Designing a minibinder for a Rhizobium populisoli transcription factor

The target is an ArsR/SmtB family transcription factor from Rhizobium populisoli.

Target sequence: MHYYEKRYAGLIYRVTIPAMADEPVLYHVRSSGAVEWQRIPKGPNSIRRLMGSLFAEQLSLHPRTRKSKRTPERQAASPGIKSLDFEKAATLLAAADNQTRYLLIFLLLDQERDVGTLATIAGISSSLASSYLRQLRVAGIVVPRRAGQTKYYRLASVEMRRLIECVRQLPLLQSTLDK

Starting binder: PDFEALFRALKEDPSEETIEAVLDAIDETGDLRELRRVAKFVKNYRPEYSSDEEYQDHKEIVRLLEEMVAAQQ

Here is the predicted structure of the unmutated complex.
Amino acid sequence: MHYYEKRYAGLIYRVTIPAMADEPVLYHVRSSGAVEWQRIPKGPNSIRRLMGSLFAEQLSLHPRTRKSKRTPERQAASPGIKSLDFEKAATLLAAADNQTRYLLIFLLLDQERDVGTLATIAGISSSLASSYLRQLRVAGIVVPRRAGQTKYYRLASVEMRRLIECVRQLPLLQSTLDK
Amino acid sequence: PDFEALFRALKEDPSEETIEAVLDAIDETGDLRELRRVAKFVKNYRPEYSSDEEYQDHKEIVRLLEEMVAAQQ
Repeated sequence: MHYYEKRYAGLIYRVTIPAMADEPVLYHVRSSGAVEWQRIPKGPNSIRRLMGSLFAEQLSLHPRTRKSKRTPERQAASPGIKSLDFEKAATLLAAADNQTRYLLIFLLLDQERDVGTLATIAGISSSLASSYLRQLRVAGIVVPRRAGQTKYYRLASVEMRRLIECVRQLPLLQSTLDK
Repeated sequence: PDFEALFRALKEDPSEETIEAVLDAIDETGDLRELRRVAKFVKNYRPEYSSDEEYQDHKEIVRLLEEMVAAQQ
């Protein structure tokens, strides 16, 4: 088992290359004044990309074992990654990754609306609007309410409300970029 | 809900109303078998005359139903 260290931009980077080809290459960083190493998360990220460049020669001398089997590395995530529910975050973002779904969520920010009204404003058929709203319901974003033959929807996700309010404030969407 | 009666009505008169009746019953029961069944029906249902807009809407509805089936396993 070998390791290599390089100093870059006030930090010390370490790559640990295992003796066994089926074990992963480990990536660590610390400040020059610190004692403890911080493990770099698995998967693509800017730090891993930087370290690939810094240690290109050393990594080229060893088999690529970075693909340890998909046995779950059930932990080893950094503390910041561990505090985030990636599945819930991805589900939340996927609900709004379509222009039509985003518009439907936006129209529900301030009041509940019936399917016919949502369809009319969105410029789509009632059947298509119902299909999008059903997907949002399954994702926990909206909830239906019936009044006779009319089906109303309201925004139920506090997380989605906060996300859309944040998006509305982004400089790109505020027309602050003159010319 | 009586899914056999709902599907009988759907097959007799495929329409927005009959499709929504089946989907509403699925929403209330969580019955994945019936979700797969209605998704297959809607995918194979093709009126002979459709505007390009109706065709595009139908394609998107099928795609959304297939996504729901995949997510539910």

All structures and binding effects described here are computed predictions, not measurements.

Q: In helix 4 of the binder, D57 hydrogen-bonds to the target's S125 and touches its L128. What does D to Q at position 57 do?

A: The modelled interface improves, and this variant becomes the current lead. Q57 keeps those contacts and adds the target's I124 and the backbone of S125. The longer, neutral side chain probably reaches this loop more easily.

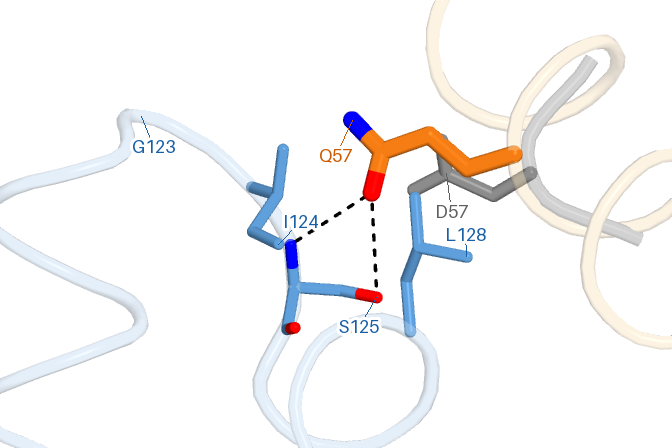
D to Q at position 57 near target I124, S125 and L128, with the old side chain gray, the new one orange and target residues blue. These views use one predicted model apiece and draw its polar contacts as dashes; the text follows the consensus of the predictions, so the two can differ.

Q: Binder Q57 now engages target I124, S125 and L128. What about Q to A at position 57?

A: The predicted loss is large, and the binder cannot be placed reliably. Alanine has neither the reach nor the side-chain hydrogen bonding of glutamine, which likely anchor this end of the helix.

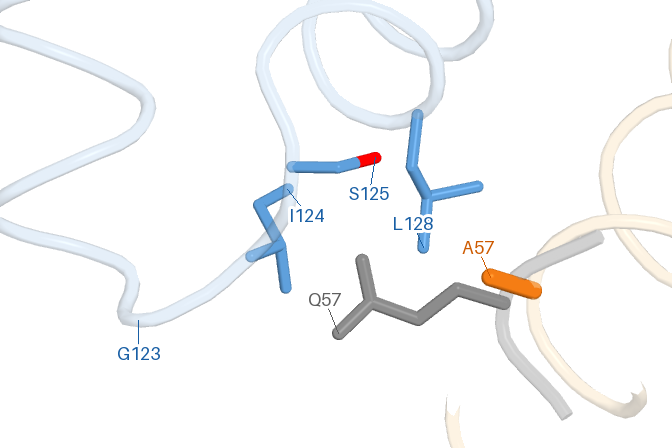
Q to A at position 57, beside target I124, S125 and L128.

Q: Binder L64, in helix 4, rests against target S131, Y132 and Q135, with a backbone hydrogen bond to Q135. How does L to V at position 64 fare?

A: It is predicted to bind far better and becomes the current lead. V64 touches the same residues without the hydrogen bond. A smaller hydrophobic group may let the helices fit together more comfortably, though the contacts alone do not explain so large a gain.

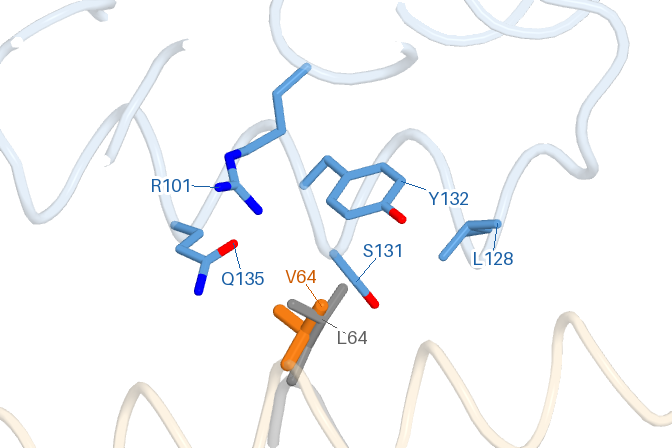
L to V at position 64, facing target S131, Y132 and Q135.

Q: In binder helix 2, E16 touches target S126 and S127 and hydrogen-bonds to the S127 backbone, while E20 hydrogen-bonds to S130 and forms a salt bridge with R134. What follows from E to Y at position 16 with E to T at position 20?

A: The modelled interface deteriorates sharply, leaving no trustworthy placement. Losing acidic groups beside serines and an arginine is a plausible cause, but either swap could be responsible.

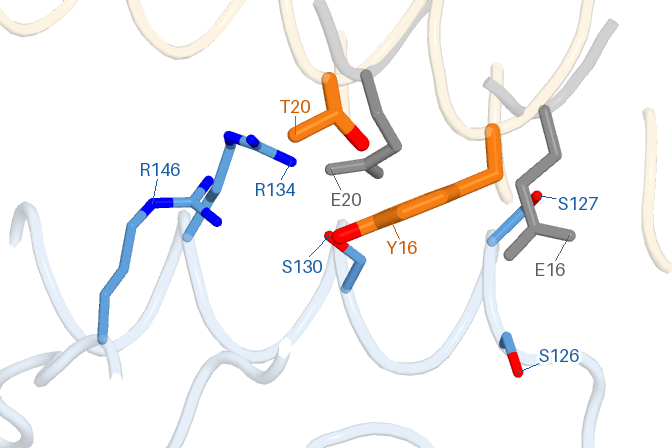
E to Y at position 16 and E to T at position 20, overlaid on the earlier pose near target S127, S130 and R134.

Q: Binder E20 links target S130 and R134. What happens with E to F at position 20 alone?

A: This variant is predicted to bind much worse, and its position is uncertain. Phenylalanine can form neither the hydrogen bond nor the salt bridge, suggesting that this site needs polar chemistry.

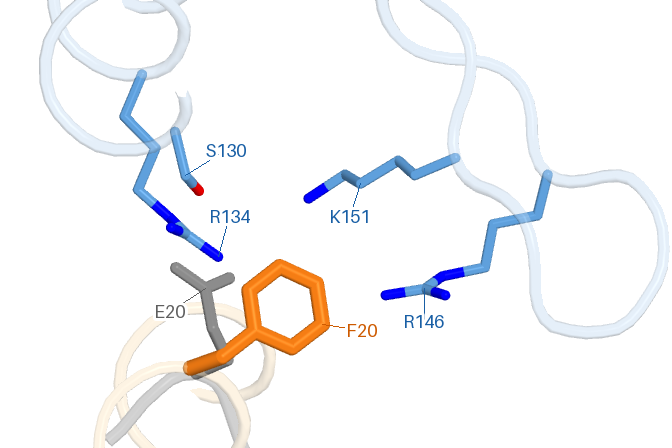
E to F at position 20, overlaid on the earlier pose near target S130 and R134.

Q: Binder E16 meets target S126 and S127. How does E to L at position 16 compare with the current lead?

A: It brings a large predicted loss. L16 touches only S127, without a hydrogen bond, and the binder's D27 loses its salt bridge to target K151. Glutamate may suit the exposed backbone NH groups at the start of this target helix, which leucine cannot satisfy.

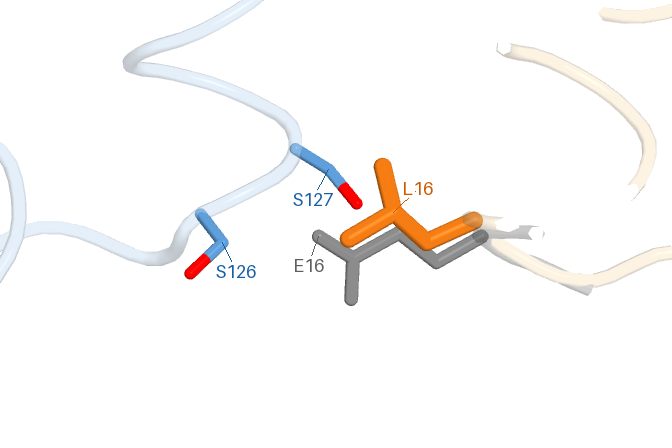
E to L at position 16 near target S126 and S127, with the old binder overlaid on the new pose.

Q: Binder E20 bonds to target S130 and R134, and binder Q57 to S125. What comes of E to V at position 20 plus Q to F at position 57?

A: Predicted binding falls steeply, with no dependable docked arrangement. Both swaps replace hydrogen-bonding groups with hydrocarbon, so both may contribute.

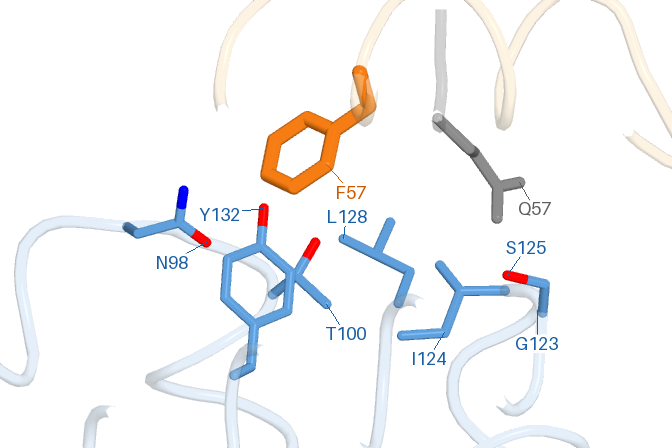
Q to F at position 57, overlaid on the earlier pose near target I124, S125 and L128.

Q: Binder Q72, at the end of helix 4, has no steady contact with the target. What does Q to L at position 72 do?

A: The prediction is essentially unchanged, and the current lead stays. L72 reaches target V138, but this hydrophobic contact is probably too peripheral to matter much.

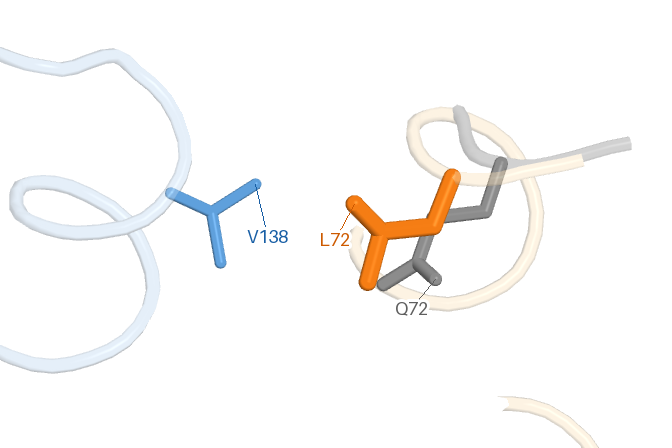
Q to L at position 72, beside target V138.

Q: Binder E16 still lies against target S126 and S127. What about E to G at position 16?

A: The modelled interface deteriorates greatly. G16 only grazes S127. As with leucine, the missing carboxylate may be the cause, and glycine could also loosen the binder's helix.

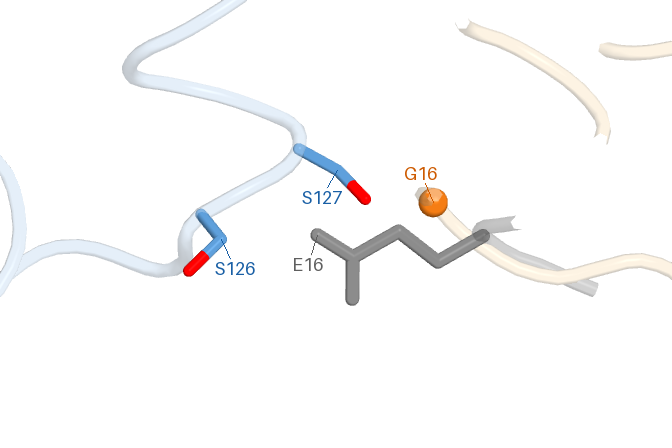
E to G at position 16, near target S126 and S127.

Q: Binder E16 hydrogen-bonds to target S127, and binder I61 in helix 4 contacts S127 and L128. How do E to R at position 16 and I to V at position 61 fare together?

A: The predicted loss is large, and no convincing complex emerges. The charge reversal could be enough, given the other results at position 16, so the effect of shortening I61 remains unknown.

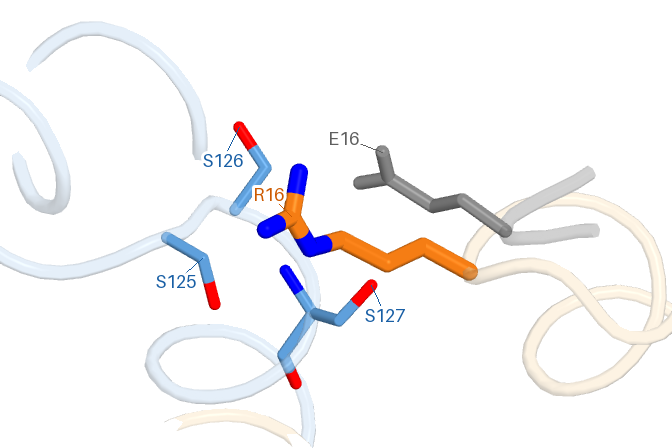
E to R at position 16, overlaid on the earlier pose near target S125, S126 and S127.

Q: Binder D27, in helix 2, forms salt bridges with target R134, R137 and K151, while binder V62 has no steady target contact. What follows from D to E at position 27 with V to A at position 62?

A: The pair gives a predicted gain and becomes the current lead. E27 keeps the same partners, A62 stays out of the interface, and the binder's Q72 now touches target V138. The longer acid may meet the basic cluster more easily, but neither swap is tested alone.

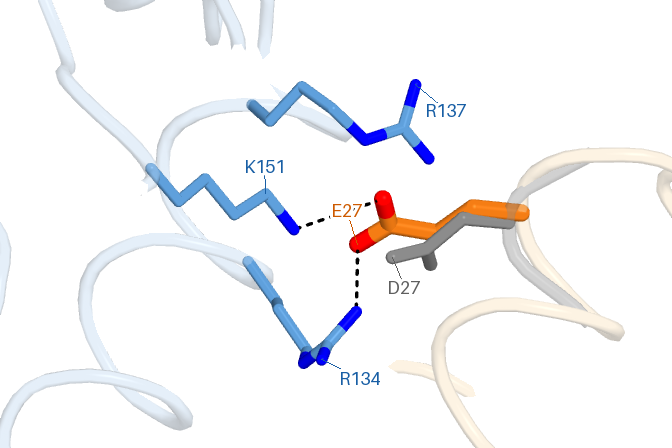
D to E at position 27, among target R134, R137 and K151.

Q: Binder Q57 engages target I124, S125 and L128, and binder E67 in helix 4 hydrogen-bonds to Q135. What about Q to T at position 57 with E to V at position 67?

A: The variant is predicted to bind worse. T57 retains only L128, V67 touches Q135 without hydrogen bonding, and the binder's M68 reaches target V138. That added packing apparently cannot offset the lost polar contacts, though the cost of each swap is unclear.

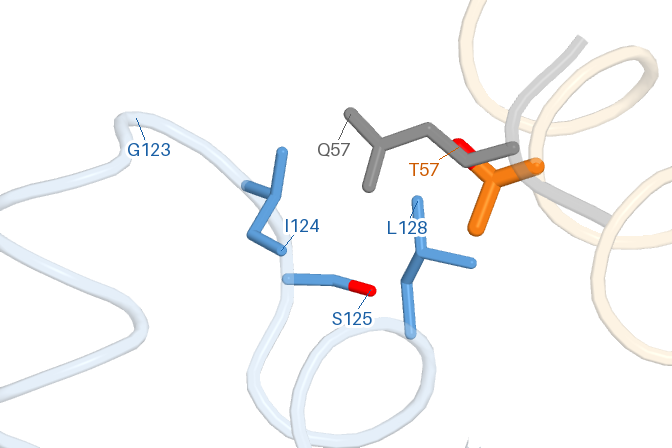
Q to T at position 57, beside target I124, S125 and L128.

Q: Binder E53, in helix 4, has no steady target contact, whereas Q57 bonds to target S125. What happens with E to V at position 53 and Q to V at position 57?

A: The modelled interface deteriorates severely, and the binder's placement becomes unreliable. Losing glutamine's hydrogen bonds would fit the alanine result, although V53 may also play a part.

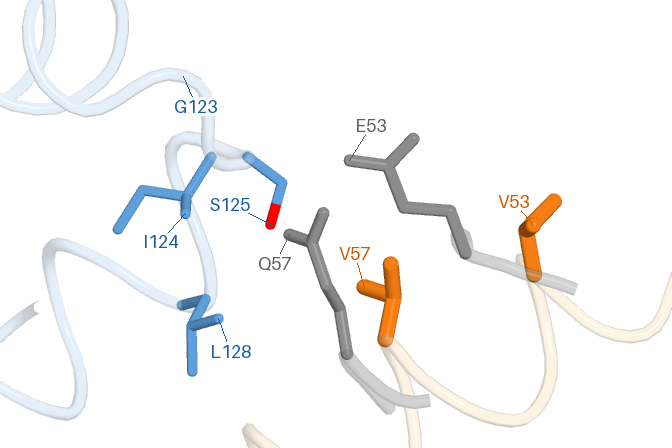
Q to V at position 57 and E to V at position 53, overlaid on the earlier pose near target I124, S125 and L128.

Q: Binder L23, in helix 2, lies against target R134. What does L to E at position 23 do?

A: Predicted binding is far worse, with no clear docking position. An acid beside arginine looks attractive, but leucine probably covers the arginine's hydrocarbon stem. Glutamate would also crowd more negative charge among the binder's E20, D24 and E27.

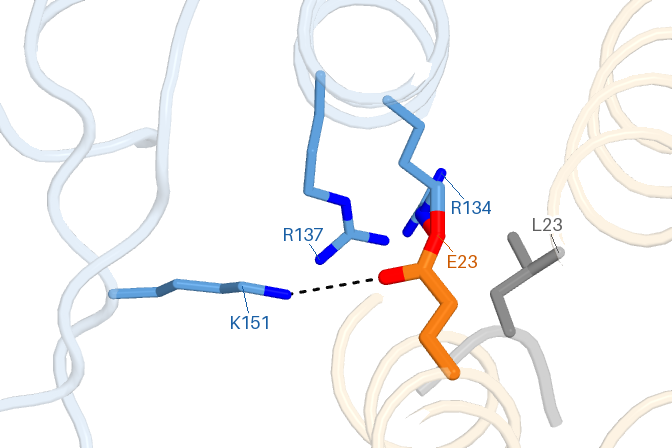
L to E at position 23, near target R134, R137 and K151.

Q: Binder E60, in helix 4, touches target L128 and hydrogen-bonds to Y132. How does E to Y at position 60 fare?

A: A large predicted loss follows, and the arrangement of the complex is uncertain. The ring may be too bulky here, or unable to reproduce glutamate's bond to Y132.

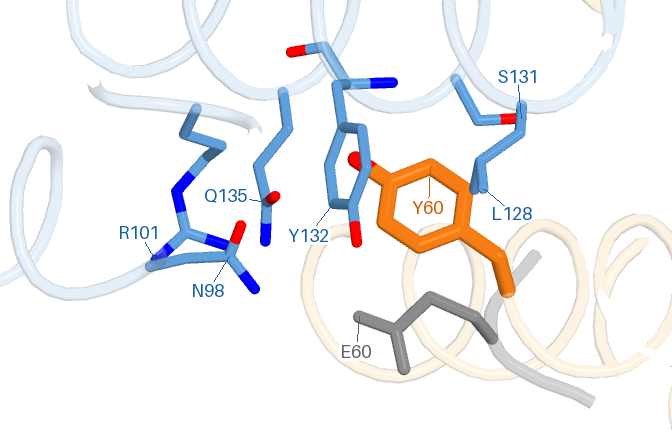
E to Y at position 60, overlaid on the earlier pose near target L128 and Y132.

Q: Binder E27 pairs with target R134, R137 and K151, and binder E67 bonds to Q135. What comes of E to W at position 27 plus E to Q at position 67?

A: It is predicted to bind much worse and has no reliable placement. Tryptophan is the likelier cause because it cannot form salt bridges, while glutamine could still hydrogen-bond, but the swaps are not separated.

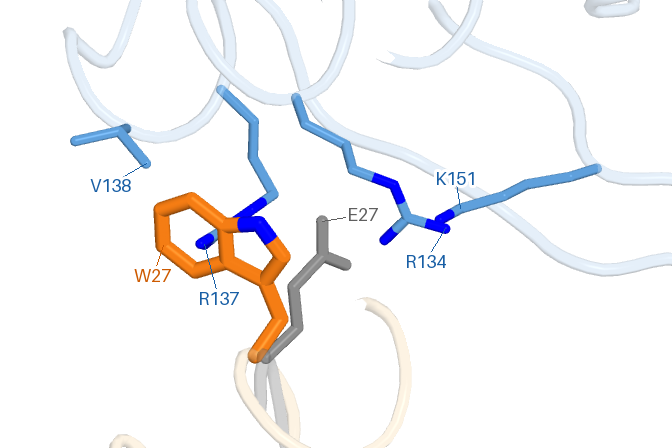
E to W at position 27, overlaid on the earlier pose near target R134, R137 and K151.

Q: In the current lead, binder E16 only brushes target S126 and S127, while Q57 holds I124, S125 and L128. What about E to P at position 16 with Q to Y at position 57?

A: The modelled interface deteriorates sharply. The binder shifts, with P16 grazing S127 and Y57 lying against S127, L128 and S131. Binder E53 picks up I124 and S125, and E20 reaches S127, but E60 loses L128 and its bond to Y132, and I61 loses S127. Tyrosine's bulk or proline's backbone constraint could drive the shift.

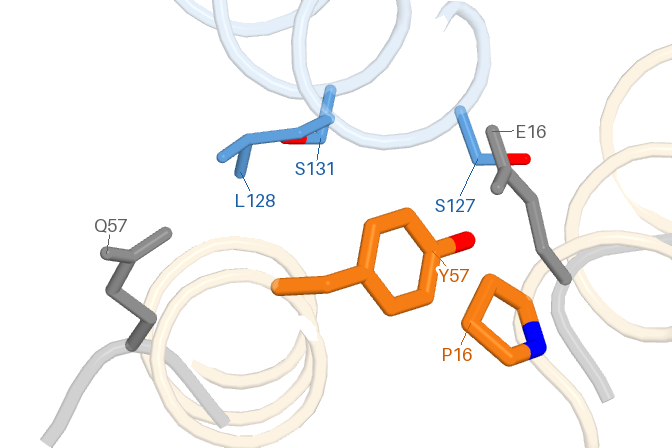
Q to Y at position 57 and E to P at position 16 near target S127, L128 and S131, with the old binder overlaid on the new pose.

Q: Binder E60 contacts target L128 and hydrogen-bonds to Y132. What does E to D at position 60 do?

A: The result is a predicted loss. D60 keeps L128 but loses Y132. Since the charge is unchanged, the shorter reach is the likely reason.

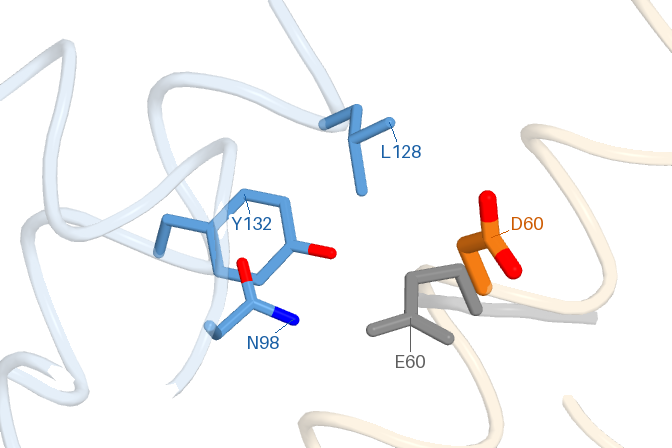
E to D at position 60, near target L128 and Y132.

The best design overall carries D to Q at position 57, L to V at position 64, D to E at position 27 and V to A at position 62. It is predicted to bind far better than the start, with a confidently modelled interface.

Final binder: PDFEALFRALKEDPSEETIEAVLDAIEETGDLRELRRVAKFVKNYRPEYSSDEEYQQHKEIARVLEEMVAAQQ

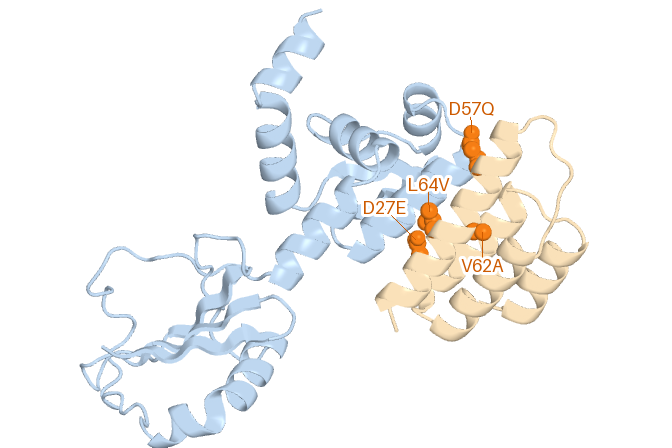
The final complex, with the target pale blue, the binder pale orange and changed side chains as orange spheres.

On binder helix 2, the predictions favor acids facing the target's R134, R137, R146 and K151. E20, E27 and the unvaried D24 supply them, while L23 provides a hydrophobic surface for R134. E16 is worth keeping despite its faint final contact, since every variant replacing it fares much worse.

On helix 4, they favor long polar side chains, with Q57 reaching target S125 and E60 reaching Y132. Compact, hydrophobic V64 suits the surface of S131, Y132 and Q135. I61, E67 and M68 add contacts, though none is tested alone.

The predictions argue against removing the acids at positions 16 and 20, charging position 23, shortening position 57 or 60, and putting aromatic rings in place of the polar anchors. Extra hydrophobicity at position 72 brings no clear predicted benefit.